Student: The target is a DUF7673 family protein from Comamonas: MIENRSELSPTERSALIEEMRPMSSEERVQSQAALQRLFEQASGFSSQAKGVARFLLSLWDSDRFQFELNAFRGFDRAIVQDCLTVLYWDSEVKSGIQNHIAGGAQALEELAAHWGLTVAAQSEGCTA

The starting minibinder is: MDEELRELERMAREVFDEIMRLLRKFDRGEGSEEDEERLDALIDRFVRLMRRIRWLRREIRRRS

Tutor: All structures and binding effects here are computed estimates, untested by experiment.

Student: The first mutant changes binder Arg54 to Glu and Arg61 to Leu. Arg54 forms a salt bridge with target Asp90 and touches Ser91, while Arg61 lies against the similarly charged Lys94. Is my colleague right to expect poorer binding than with the starting design, our reference?

Tutor: Yes, predicted binding is weaker, with no reliable placement on the target. Glu54 could repel Asp90, though the two changes cannot be separated.

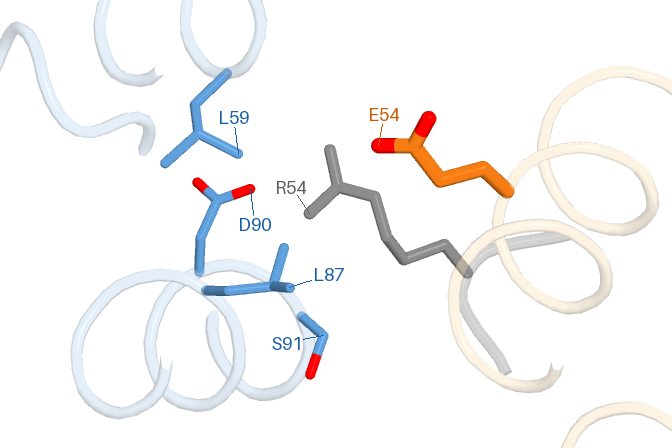
Arg54 to Glu near target Asp90 and Ser91, with the old side chain gray, the new one orange and target residues blue. Only one of the repeated predictions is pictured each time, with dashes for its possible hydrogen bonds; a bond that most other predictions lack is treated as absent in the text.

Student: Do Met20 to Arg and Phe26 to Tyr strengthen the binder's hold? Met20 rests on target Gln81, and Phe26 on Arg77.

Tutor: No, predicted binding gets much weaker, and the complex becomes uncertain. Both changes add polarity, which may suit these packing positions poorly.

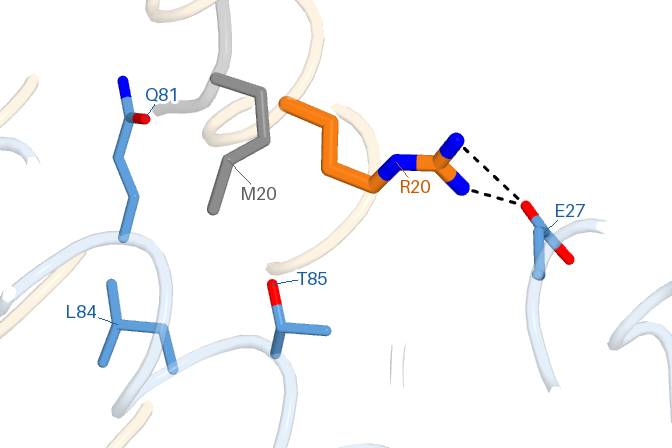
Met20 to Arg near target Gln81, Leu84 and Thr85.

Student: Is complex formation favored or disfavored by Phe16 to Gln with Ile43 to Asn? Phe16 covers target Leu84, Thr85 and Tyr88, and Ile43 meets Phe72 and Leu84.

Tutor: Strongly disfavored in the model, which finds no convincing arrangement. Polar amides probably make poor partners for this largely hydrophobic patch.

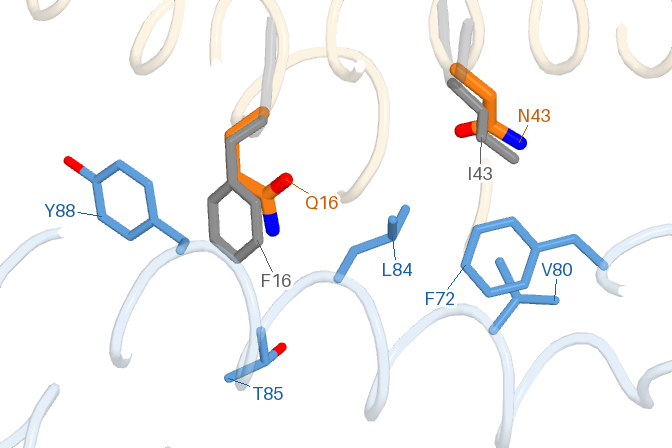
Ile43 to Asn and Phe16 to Gln, laid onto the reference pose, near target Phe72, Leu84 and Tyr88.

Student: Next come Met11 to Gln and Leu23 to Phe. Met11 has no steady target contact, while Leu23 touches target Arg77 and Gln81. My colleague expects weaker binding. Do the predictions agree?

Tutor: No, they indicate stronger binding, so this becomes the reference. Phe23 keeps those contacts and reaches target Leu84, although binder Phe16 loses touch with that residue. Gln11 makes no steady contact, so the larger ring is the likelier cause.

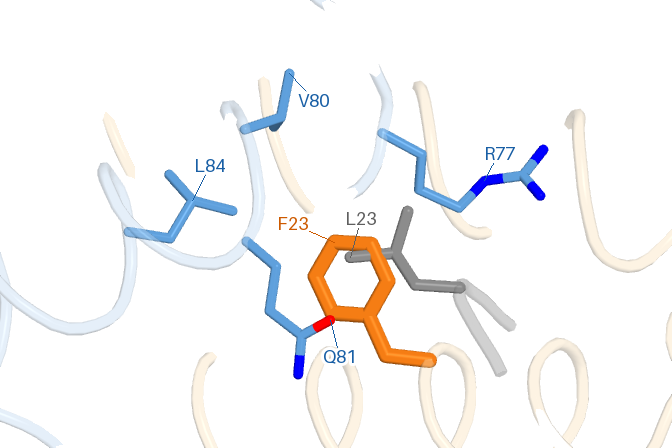
Leu23 to Phe near target Arg77, Val80, Gln81 and Leu84.

Student: Do Asp2 to Glu and Ala12 to Arg tighten the hold? Neither old residue steadily touches the target.

Tutor: Yes, predicted binding strengthens, and both changes carry forward. Arg12 lies against target Tyr88, hydrogen bonds to Ser91 and forms a salt bridge with Glu92. Binder Arg57 also gains bonds to Ser91 and Glu92. Glu2 makes no steady contact, so this polar network probably explains the gain.

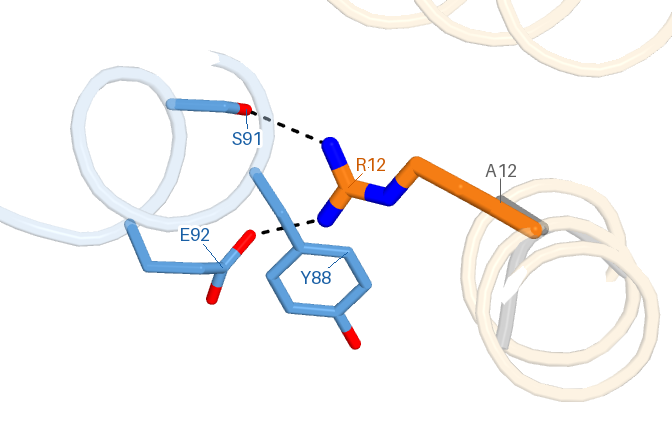
Ala12 to Arg near target Tyr88, Ser91 and Glu92, with the old binder laid onto the new pose.

Student: Do Met20 to Ser and Val47 to Tyr favor or disfavor the complex? Met20 touches target Gln81, and Val47 touches Leu69.

Tutor: They are predicted to disfavor it. Tyr47 reaches target Leu87 as well as Leu69, but Ser20 loses Gln81, and binder Arg57 loses a hydrogen bond to Ser91. Serine may be too short, or tyrosine too bulky.

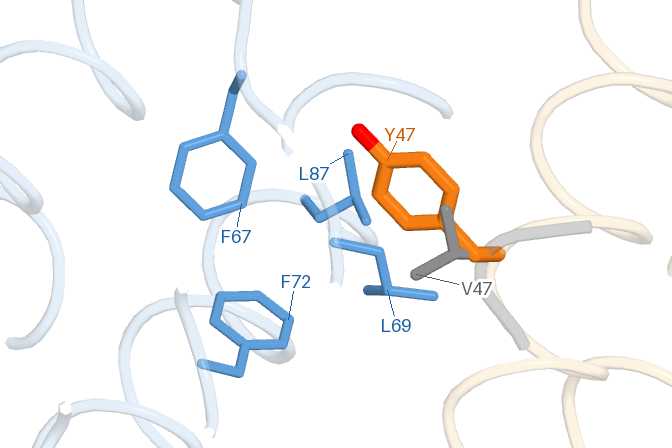
Val47 to Tyr near target Phe67, Leu69, Phe72 and Leu87.

Student: Consider Arg12 to Ala with Phe16 to Val. Arg12 engages target Tyr88, Ser91 and Glu92, and Phe16 touches Thr85 and Tyr88. Would this bind more poorly, as my colleague thinks?

Tutor: Yes, far more poorly by prediction, with no dependable pose. The smaller side chains presumably give up both the polar network and much of the packing on Tyr88.

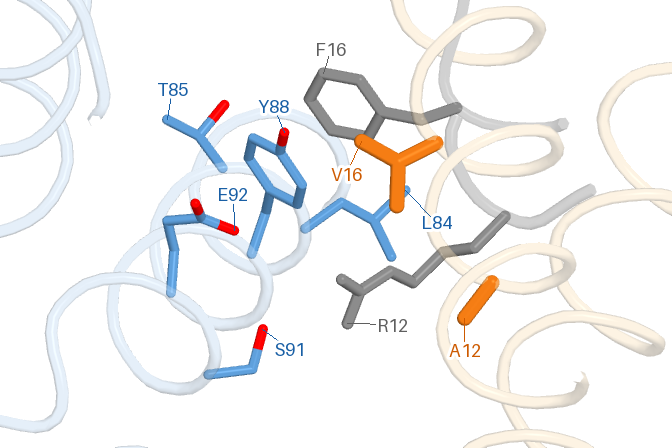
Phe16 to Val and Arg12 to Ala near target Thr85, Tyr88, Ser91 and Glu92.

Student: Do Arg51 to Val and Arg57 to Tyr strengthen binding? Arg51 grazes target Leu69, while Arg57 hydrogen bonds to Ser91, backbone included, and pairs with Glu92.

Tutor: No, expected binding falls sharply. Val51 has no steady contact, and Tyr57 rests on target Lys94 instead. Losing arginine's charge and hydrogen bonds is the likely main cost.

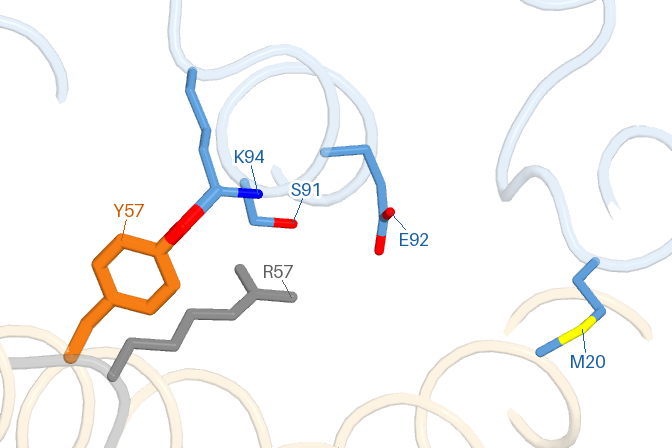
Arg57 to Tyr near target Ser91, Glu92 and Lys94.

Student: How do Glu2 to Ile, Arg6 to Ser and Phe46 to Val affect complex formation? Only Phe46 has steady contacts, with target Leu84, Leu87 and Tyr88.

Tutor: The model strongly disfavors it and cannot place the binder with confidence. Valine probably leaves a gap over that hydrophobic surface, though the other changes may contribute.

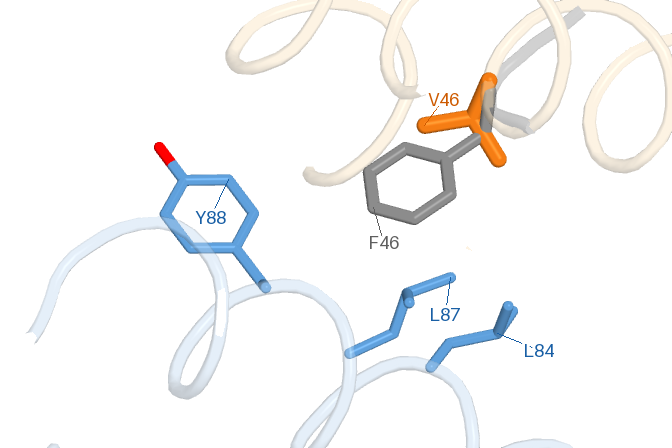
Phe46 to Val, laid onto the reference pose, near target Leu84, Leu87 and Tyr88.

Student: Now take Arg12 to Gln, Phe26 to His and Arg54 to Tyr. Arg12 engages target Tyr88, Ser91 and Glu92, Phe26 touches Arg77, and Arg54 by now only brushes Leu59 and Leu87. Is my colleague's forecast of poorer binding borne out?

Tutor: Yes, predicted binding is far weaker, and no trustworthy pose emerges. Glutamine cannot form the salt bridge with Glu92, but any of the three changes could matter.

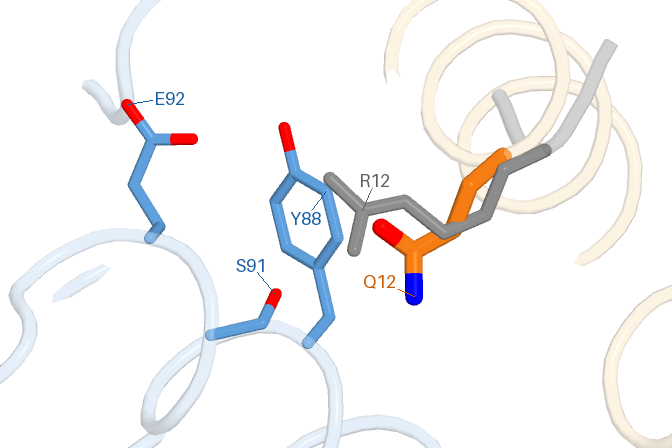
Arg12 to Gln near target Tyr88, Ser91 and Glu92.

Student: Does Arg51 to Val with Arg54 to Pro improve the hold? Arg51 lightly touches target Leu69, and Arg54 skims Leu59 and Leu87.

Tutor: No, modeled binding weakens. Neither new residue makes steady contact, and binder Arg57 loses a hydrogen bond to Ser91. Proline may distort the second helix just ahead of Arg57.

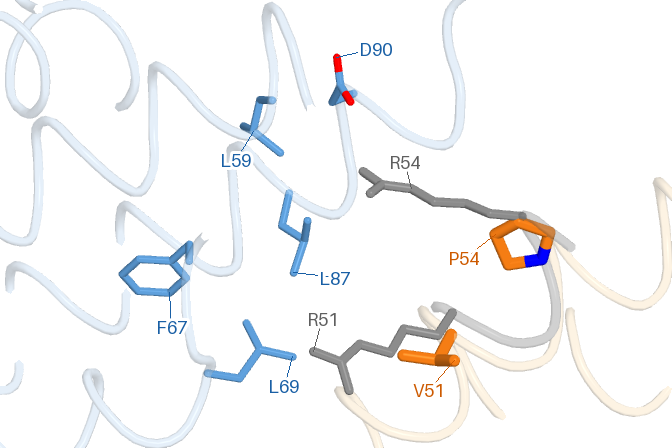
Arg54 to Pro and Arg51 to Val near target Leu59, Leu69 and Leu87.

Student: Is the complex favored or disfavored by Phe16 to Glu and Phe26 to Leu? Phe16 lies on target Thr85 and Tyr88, and Phe26 on Arg77.

Tutor: Heavily disfavored in the prediction, with the binder's position unresolved. Burying a charge beside Tyr88 is probably costly. Gln, Val and Glu at position 16 all accompany large losses, suggesting the ring matters, though none comes alone.

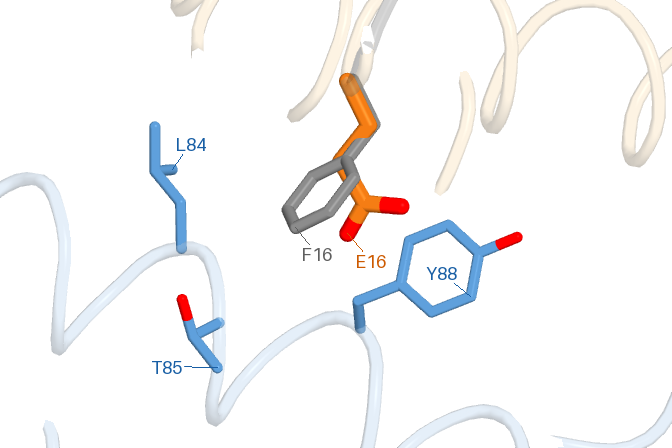
Phe16 to Glu, laid onto the reference pose, near target Leu84, Thr85 and Tyr88.

Student: What about Val47 to Leu alone? Val47 touches target Leu69. My colleague suspects weaker binding.

Tutor: No, predicted binding is stronger, and this becomes the reference. Leu47 keeps Leu69 and adds target Phe72. As the only change it earns the credit, probably by filling this hydrophobic spot more fully.

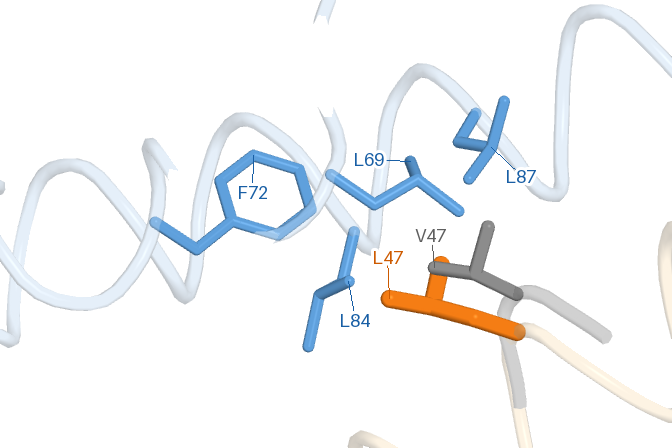
Val47 to Leu near target Leu69, Phe72, Leu84 and Leu87.

Student: Do Glu18 to Gln, Ile19 to Ala and Glu36 to Asp strengthen binding? Glu18 has no steady contact, Ile19 grazes target Leu84, and Glu36 forms a salt bridge with Arg77.

Tutor: Yes, computed binding improves, and all three carry forward. Asp36 keeps the salt bridge, while Gln18 and Ala19 make no steady contact. The contacts don't explain this gain.

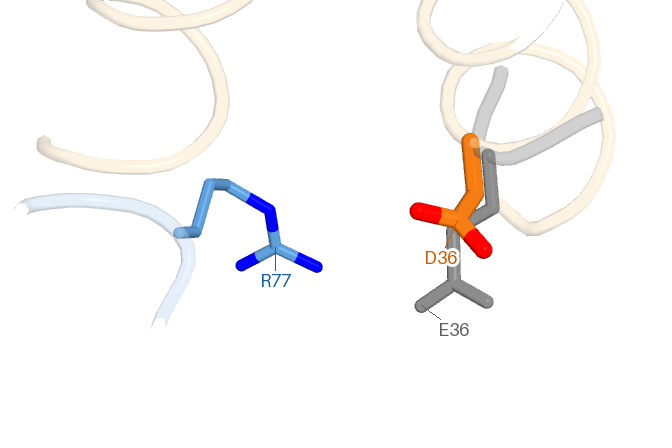
Glu36 to Asp beside target Arg77.

Student: Do binder Asp27 to Glu and Glu34 to Ala favor or disfavor the complex? Neither old residue has a steady target contact.

Tutor: Neither; predicted binding is about the same, so the reference stays. Binder Glu27 just brushes target Gln81, Ala34 makes no steady contact, and binder Glu9 no longer sits near the similarly charged target Glu92. These shifts seem too peripheral to matter.

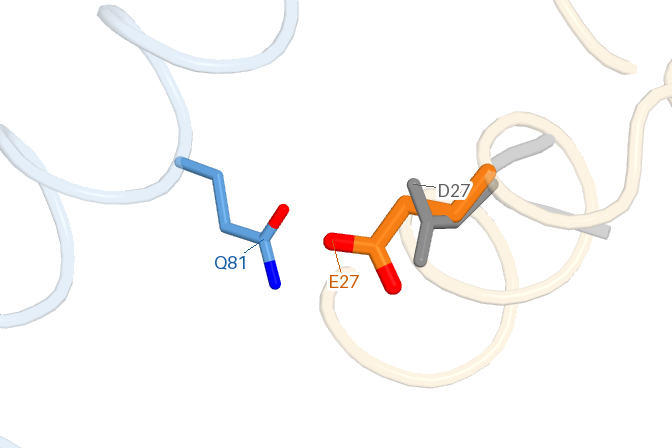
Binder Asp27 to Glu beside target Gln81.

Student: Take Arg12 to Leu with Leu47 to Phe. Arg12 engages target Tyr88, Ser91 and Glu92, while Leu47 touches Leu69 and Phe72. Is my colleague right to expect poorer binding?

Tutor: Yes, predicted binding drops. Leu12 keeps Tyr88 but loses the polar bonds. Phe47 adds target Phe67 and Leu87, yet binder Phe16 and Phe23 both lose Leu84. The missing arginine may be responsible, or the larger ring may nudge the helices out of place.

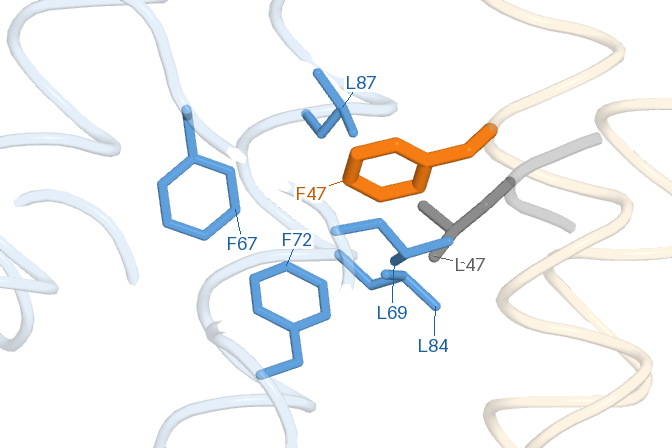
Leu47 to Phe near target Phe67, Leu69, Phe72 and Leu87.

Student: Which design is best overall?

Tutor: The reference carrying Glu2, Gln11, Arg12, Gln18, Ala19, Phe23, Asp36 and Leu47. It has a confidently modeled interface and is predicted to bind far better than the start: MEEELRELERQRREVFDQAMRLFRKFDRGEGSEEDDERLDALIDRFLRLMRRIRWLRREIRRRS

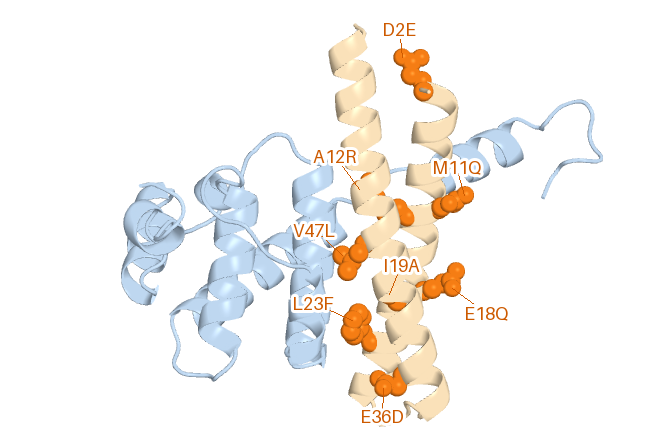
The final complex, with the target pale blue, the binder pale orange and side chains that differ from the start as orange spheres.

Student: What does this target want from a binder?

Tutor: The predictions favor a hydrophobic center with charged partners at either end. Binder Phe16, Phe23, Ile43 and Phe46 gather around target Leu84, with Phe16 and Phe46 also covering Tyr88. Met20 meets target Gln81, Met50 meets Leu87, and Leu47 suits Leu69 and Phe72.

At one end, they favor binder arginines at 12 and 57 for target Ser91 and Glu92, with Arg13 pairing with target Glu27. At the other, target Arg77 takes an acidic residue at binder position 36, with Phe23, Phe26 and Leu39 packed against it.

They argue against small or polar residues in the center, removing Arg12 or Arg57, proline within the second helix, and possibly aromatic rings at 47. Those warnings rest on combined changes, so each position's share remains an inference.